The target is a HIT domain-containing protein from Pseudomonadota.

Target sequence: MTDAFALDPRLAADTVVVGDLPLAQVLLMDDARYPWLILVPRRPDVSELTDLSAEDGDTLSREVRLAVGVMQALAKPDKVNVAALGNVVSQLHVHVVGRFRSDPAWPGPVWGQGEARPYPPHARAQLVERAAALFAAA

Starting minibinder sequence: SDYYDEIVEIAKKIIPKMSPEEREKLKKAIEEILDKADEEAKRWFGDPEAWEFMDMLYQILEELSK

Predicted starting complex, target first:
């Protein structure tokens, strides 16, 4: 059976791949202002949570919880925000964002605040490696 | 960040001339700095200068590994 899943080009353009969980592909948002992971269930034609089977929905819930734990270890944030929006990119994707009381958007959400600040490339590669290692150890 | 680029270019010229023992000593020193930064992660996120500094250190580590 051919895998018909393809990551939305707009998500791909703004992120780097961290790795794959059993269901979700894990991405790092290329914005150094916030430690920011994105989980994308690898199923075709999924735009809402209800498009997932009950089993995949349960798996996604566990993988989001795992990603929150990884975020806590990775960045030791003051809070973790978890959100699925979808108004711009309709492909279902779950944001897991580490928040600091000192970050530029606090206490508001990170969406619509300022401009993304890309990571420098070598630091980005190392952050991706650290995140991947944390997922593997979990 | 102009200074970090200059430091990297200097390192690219100097590192090939260092002995293996000198390279290892420098590598360990840089790894120690990066380990401390990891322990203080919240001080680094949101700080553009900190990310540029870490990027410089990772570039130097890459040169030491050639």
């Amino acid at each position: 059976m051919t895998d018909a899943f393809a990551l939305d080009p707009r998500l791909a353009a703004d992120t780097v791949v961290v790795g794959d969980l059993p269901l979700a592909q894990v991405l790092l948002m290329d914005d150094a202002r916030y430690p920011w992971l994105i989980l994308v269930p690898r199923r075709p034609d999924v735009s809402e949570l209800t498009d997932l089977s009950a089993e995949d929905g349960d798996t996604l819930s566990r993988e989001v919880r795992l990603a929150v734990g990884v975020m806590q270890a990775l960045a030791k944030p003051d809070k973790v925000n978890v959100a699925a929006l979808g108004n711009v990119v309709s492909q279902l994707h779950v944001h897991v964002v580490g928040r600091f009381r000192s970050d530029p958007a606090w206490p508001g959400p990170v969406w619509g605040q300022g401009e993304a600040r890309p990571y420098p490339p070598h630091a980005r590669a190392q952050l991706v490696e650290r995140a991947a290692a944390l997922f593997a150890a979990a | 960040s102009d200074y970090y680029d200059e430091i990297v270019e200097i390192a690219k010229k100097i590192i090939p001339k260092m002995s293996p023992e000198e390279r290892e000593k420098l590598k360990k020193a840089i790894e120690e700095i990066l380990d401390k930064a990891d322990e203080e992660a919240k001080r680094w996120f949101g700080d553009p200068e900190a990310w540029e500094f870490m990027d410089m250190l990772y570039q130097i580590l890459e040169e030491l590994s050639k």

Nothing here is measured in a lab: every structure and every outcome is a computational prediction.

## Variant 1: D38P and D55P

With D38P and D55P, the binder ranks far lower than the starting design, which remains the incumbent. Binder Asp38, in helix 2, originally forms a salt bridge with target Arg130, while Asp55, in helix 3, hydrogen-bonds to the backbone of target His122 and Ala123. Proline can do neither job and tends to break helices, which may explain why the variant cannot be placed reliably on the target.

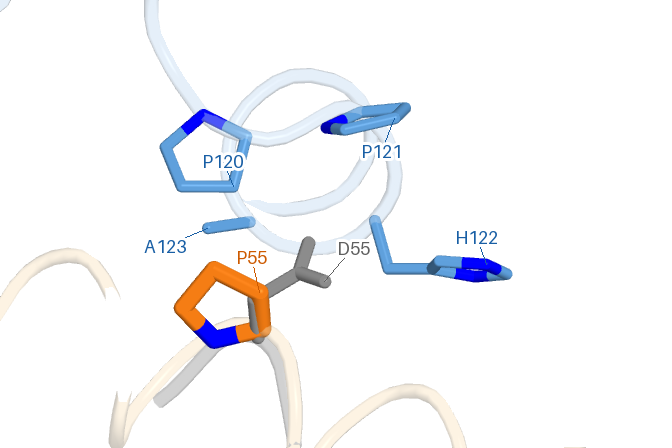
D55P laid onto the earlier pose, with the old side chain gray, the new one orange, and target Pro120, Pro121, His122 and Ala123 blue. Dashes in these pictures mark polar contacts in a single prediction; the text goes by what most predictions agree on, which may be fewer bonds.

## Variant 2: D55Q and Y58T

Combining D55Q with Y58T is expected to reduce affinity sharply. Glutamine removes the charge of binder Asp55, and threonine is much smaller than Tyr58, which lies against target His122, Ala123 and Gln126. No dependable pose emerges, and either change could be responsible.

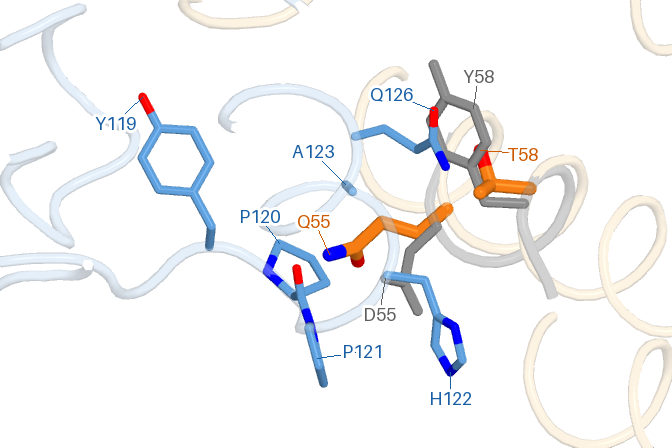
D55Q and Y58T laid onto the earlier pose, near target Pro120, His122, Ala123 and Gln126.

## Variant 3: K42N and F45I

The variant carrying K42N and F45I ranks higher and becomes the incumbent. Binder Asn42 keeps the lysine's contact with target Phe100 and adds Lys76, where losing a positive charge may ease repulsion. In the binder's loop, Ile45 retains target Ala75 and Phe100 and picks up Leu74, but gives up the phenylalanine's reach to Tyr34, Pro35, Tyr119 and Leu127.

Nearby, binder Glu49 gains a salt bridge with target Arg117, while binder Gly46 loses its backbone hydrogen bond to target Ala32. Neither mutation can be credited alone.

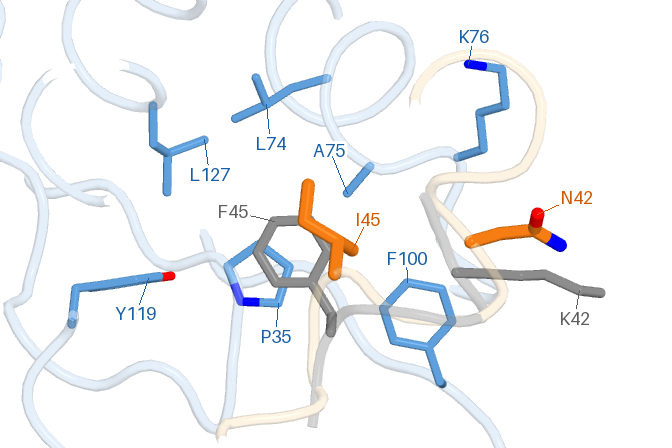
F45I and K42N among target Leu74, Ala75, Lys76, Phe100 and Tyr119.

## Variant 4: E52A and Y58N

E52A and Y58N give what is expected to be a much weaker binder, with no trustworthy pose. In the incumbent, binder Glu52 rests on target Pro120, and Tyr58 faces the target helix that follows it. Shortening both side chains probably takes away packing that steadies the binder's helix 3.

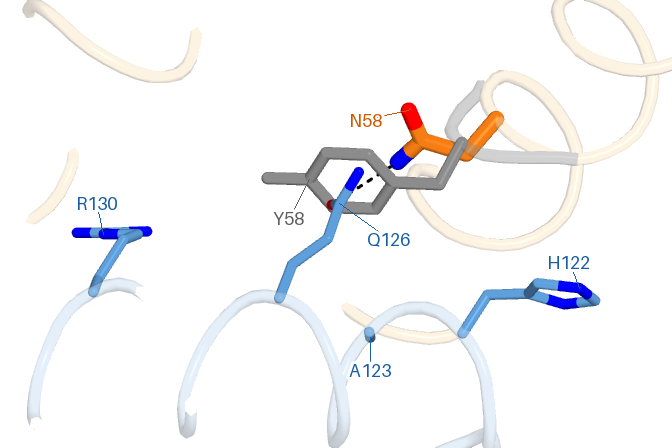
Y58N beside target His122, Ala123, Gln126 and Arg130.

## Variant 5: E32K and A41V

Together, E32K and A41V are expected to enhance affinity, and both carry forward. Binder Ala41, in helix 2, only grazes target Leu74 and Ala75, whereas the larger valine settles against Lys76. Binder position 32 has no stable target contact before or after. Better packing by valine is the more visible explanation, but an indirect effect of the charge reversal cannot be excluded.

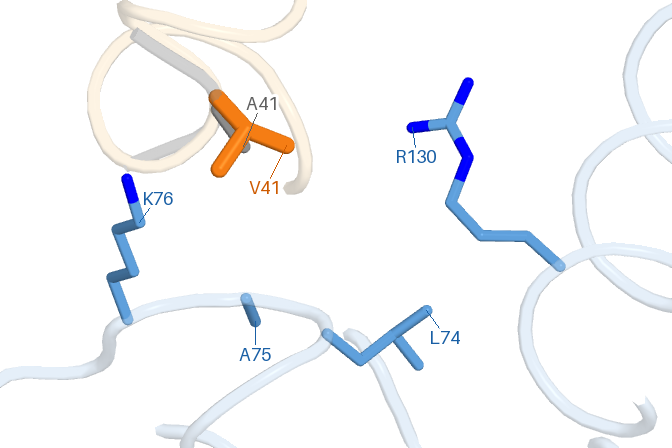
A41V next to target Leu74, Ala75, Lys76 and Arg130.

## Variant 6: N42K and Q59R

With N42K and Q59R, the design ranks far lower than the incumbent. Binder Asn42 touches target Lys76 and Phe100, and binder Gln59 touches target His122. Both replacements add positive charge, and the restored lysine may be repelled by target Lys76. That is tentative, since the starting design accommodates Lys42 and this variant has no reliable pose to inspect.

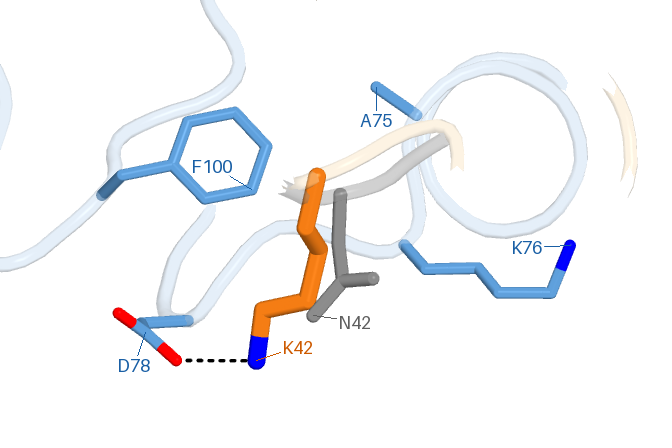
N42K near target Ala75, Lys76, Asp78 and Phe100.

## Variant 7: I45W and Q59R

I45W paired with Q59R is expected to make a stronger binder, which takes over as the incumbent. Binder Trp45 keeps the isoleucine's contacts with target Leu74, Ala75 and Phe100 and extends to Tyr34, Pro35, Tyr119 and Leu127. It also hydrogen-bonds to target Tyr119 and the backbone of Ala32. A large aromatic residue with some polar character seems well suited to this mostly hydrophobic pocket.

Binder Arg59 lies against target His122, as glutamine does. Elsewhere, the backbones of binder Glu39 and Gly46 gain hydrogen bonds to target Lys76 and Arg117 respectively, while binder Glu49 loses its salt bridge. The contacts point toward tryptophan, though its effect is not isolated.

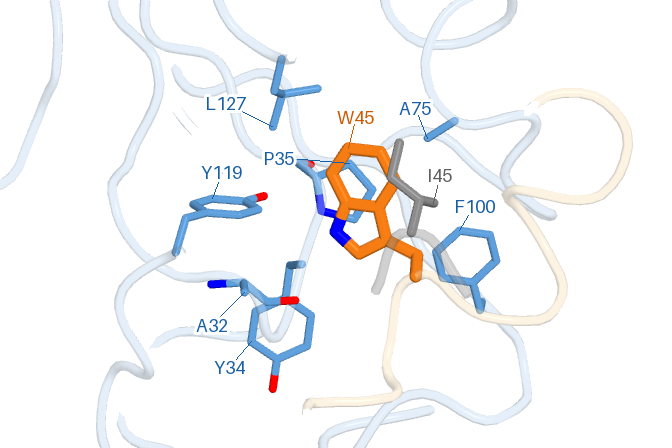
I45W among target Ala32, Tyr34, Pro35, Phe100, Tyr119 and Leu127.

## Variant 8: E52Q and E62F

Introducing E52Q and E62F is expected to reduce affinity greatly. Binder Gln52 still sits on target Pro120, but Phe62 loses the glutamate's hydrogen bond to target His122 and finds no lasting contact. Binder Trp45 also loses its bond to target Ala32. The missing bonds, or the loss of negative charge from helix 3, may be the cost.

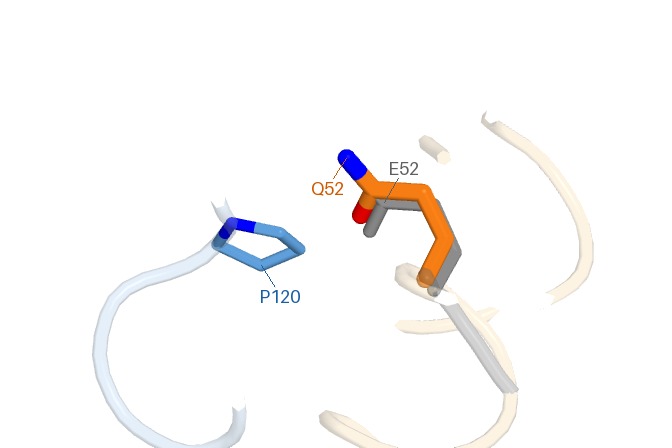
E52Q beside target Pro120.

## Variant 9: D47K and D55M

The D47K and D55M variant ranks far lower, and its placement is uncertain. Methionine cannot reproduce the hydrogen bonds from binder Asp55 to the target backbone. In the binder's loop, Asp47 only brushes target Arg117, but a lysine there could bring like charges together.

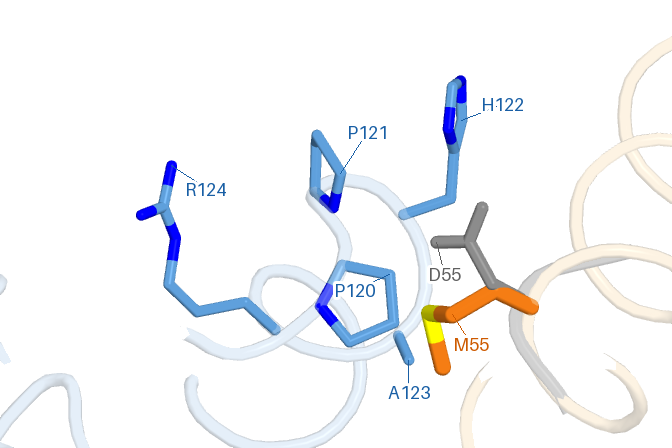
D55M laid onto the earlier pose, beside target Pro120, His122, Ala123 and Arg124.

## Variant 10: D38E and D55N

D38E and D55N are expected to yield a much weaker binder. The pose shifts, and neither new residue holds a steady contact, so the salt bridge to target Arg130 and the bonds to the His122 and Ala123 backbone disappear. Both changes are chemically modest, suggesting that length at binder position 38, charge at 55, or both matter.

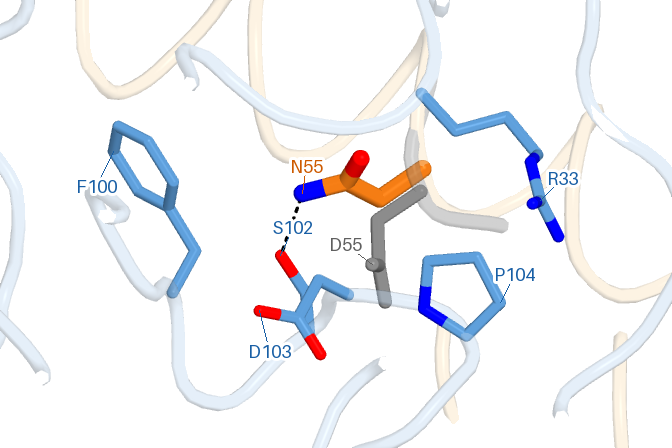
D55N with the old binder laid onto the new pose, showing target Arg33, Phe100, Ser102, Asp103 and Pro104.

## Variant 11: D55N and R59L

Paired with R59L, D55N again ranks far lower. This time binder Asn55 keeps the aspartate's contacts, and Leu59 still touches target His122, although binder Glu39 and Val41 let go of target Lys76. The local contacts do not explain the drop. One possibility is that aspartate's charge suits the start of the target helix, where exposed backbone NH groups favor a negative partner.

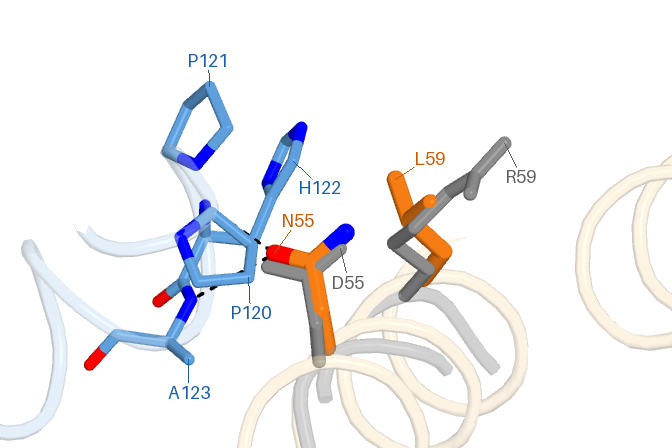
D55N and R59L beside target Pro120, Pro121, His122 and Ala123.

## Variant 12: W51T and Y58S

W51T with Y58S is expected to reduce affinity steeply, leaving no credible pose. In the incumbent, binder Trp51 covers target Tyr119, Pro120 and Ala123, while binder Tyr58 leans on target Gln126. Small polar side chains probably cannot fill the space these rings occupy.

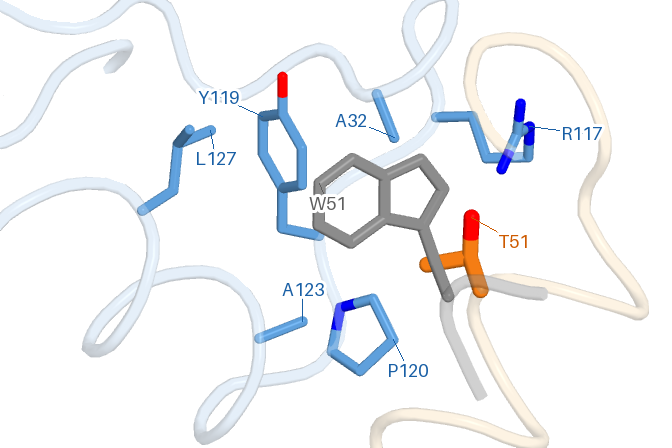
W51T among target Tyr119, Pro120, Ala123 and Leu127.

## Variant 13: Y58F and R59H

With Y58F and R59H, the design ranks lower. Binder Phe58 keeps target Gln126 and adds His122 and Ala123, while His59 gains a hydrogen bond to target His122. On the binder's helix 2, however, Glu39, Val41 and Asn42 lose contact with target Lys76, Ala75 and Phe100 respectively. Those losses may outweigh the local gains.

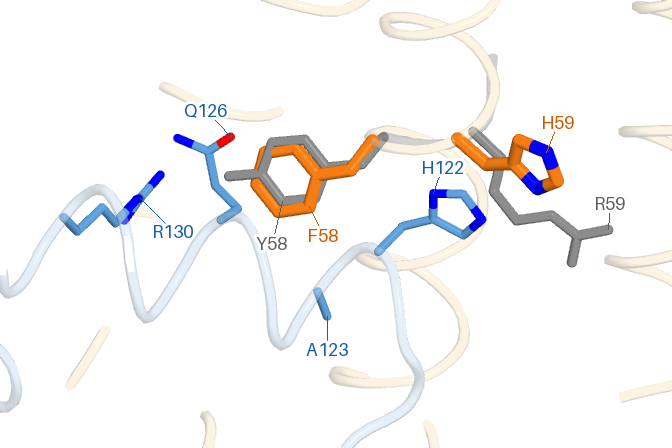
Y58F and R59H near target His122, Ala123, Gln126 and Arg130.

## Variant 14: D47E and E52F

The combination of D47E and E52F is expected to be a far weaker binder. Binder Phe52 rests on target Pro120 just as glutamate does, and Glu47 lacks even the aspartate's faint touch on target Arg117. Binder Glu39 and Val41 again part from target Lys76. The ring seems to earn nothing for the charge it removes, though the size of the drop is unexplained.

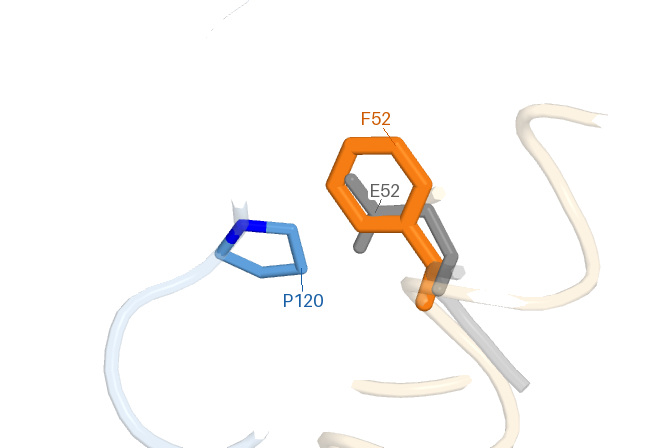
E52F next to target Pro120.

## Variant 15: N42V and W51M

N42V plus W51M ranks far below the incumbent. Binder Val42 trades target Phe100 for Ala75, and Met51 trades target Ala123 for Ala32. Binder Val41 also leaves target Ala75 and Lys76 for Arg130. Flexible methionine may be a poor substitute for a broad ring, or the added valine may change how helix 2 sits.

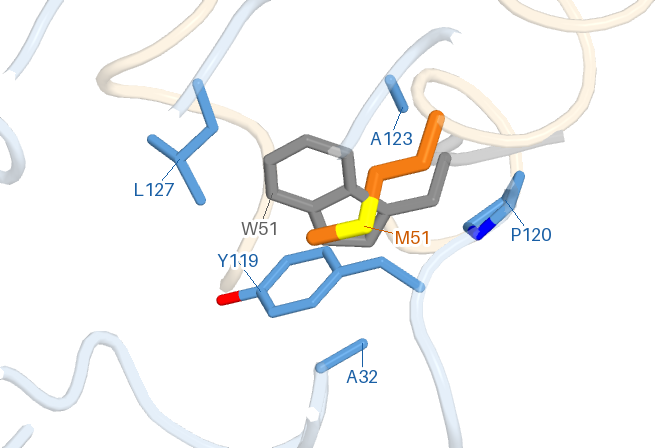
W51M among target Ala32, Tyr119, Pro120, Ala123 and Leu127.

## Variant 16: N42W and P48W

Adding N42W and P48W is expected to reduce affinity by a wide margin. Binder Trp42 contacts target Ala75 and Lys76 but not Phe100. Early in helix 3, Trp48 keeps the proline's contact with target Arg117 and adds Ala32 and Pro120. Binder Glu39 and Val41 lose their hold on target Lys76, so the extra bulk may displace existing contacts.

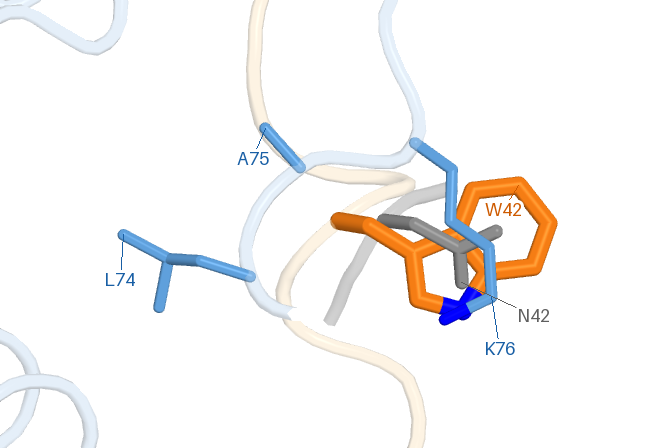
N42W with the old binder laid onto the new pose, near target Leu74, Ala75 and Lys76.

## Variant 17: D47N and D55L

With D47N and D55L, the binder ranks far lower. Its Leu55 touches only target Pro120, with no hydrogen bonds to the His122 and Ala123 backbone, and its Asn47 makes no persistent contact. The pose shifts, and binder Glu52 finds a salt bridge with target Arg117, which apparently does not compensate.

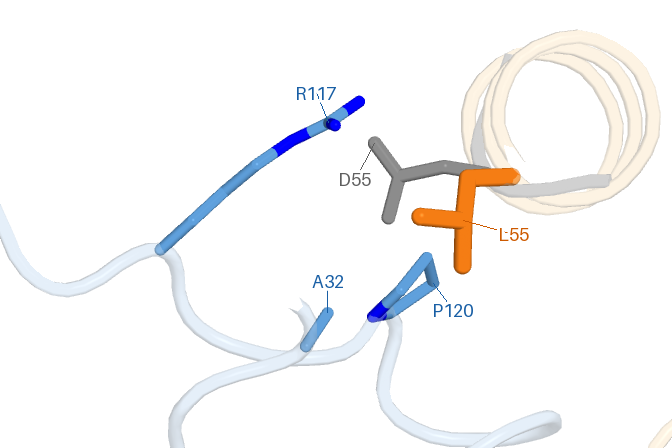
D55L with the old binder laid onto the new pose, near target Ala32, Arg117 and Pro120.

## What this target wants from a binder

The best design is variant 7, which ranks far higher than the start and has a confidently predicted interface. Relative to the start, it carries E32K, A41V, K42N, F45W and Q59R.

Final sequence: SDYYDEIVEIAKKIIPKMSPEEREKLKKAIEKILDKADEEVNRWWGDPEAWEFMDMLYRILEELSK

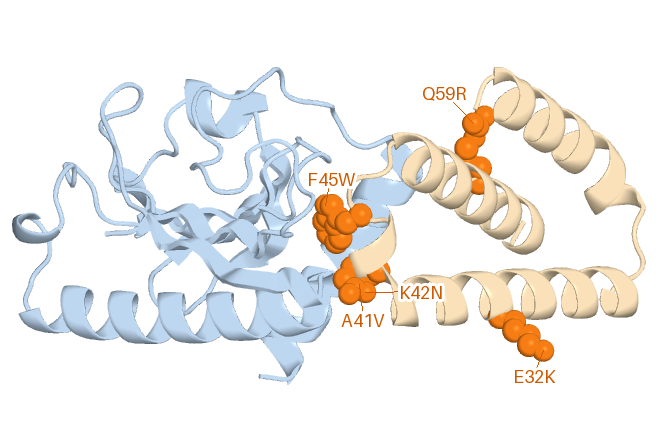
The final complex, with the target pale blue, the binder pale orange, and side chains that differ from the start as orange spheres.

Because the mutations come in pairs, preferences at single positions are inferences. The predictions favor tryptophan at binder position 45, filling the pocket around target Tyr34, Phe100 and Tyr119, although phenylalanine and isoleucine also fit. They favor aspartate at 55, bonding to the backbone of target His122 and Ala123. Every variant that replaces it ranks far lower, even with asparagine.

Along the binder's helix 3, the favored pattern is aromatic residues at 51 and 58, glutamate at 52 against target Pro120, and glutamate at 62 bonding to target His122, with arginine accepted at 59. On helix 2, it is aspartate at 38 for target Arg130, with compact valine at 41 and neutral asparagine at 42 against target Lys76.

The predictions argue against putting prolines within these helices, shrinking the aromatics, stripping negative charge from helix 3, or adding bulk at 42 and 48 together. New contacts alone are not enough: several lower-ranking variants gain some while loosening helix 2 from target Ala75 and Lys76.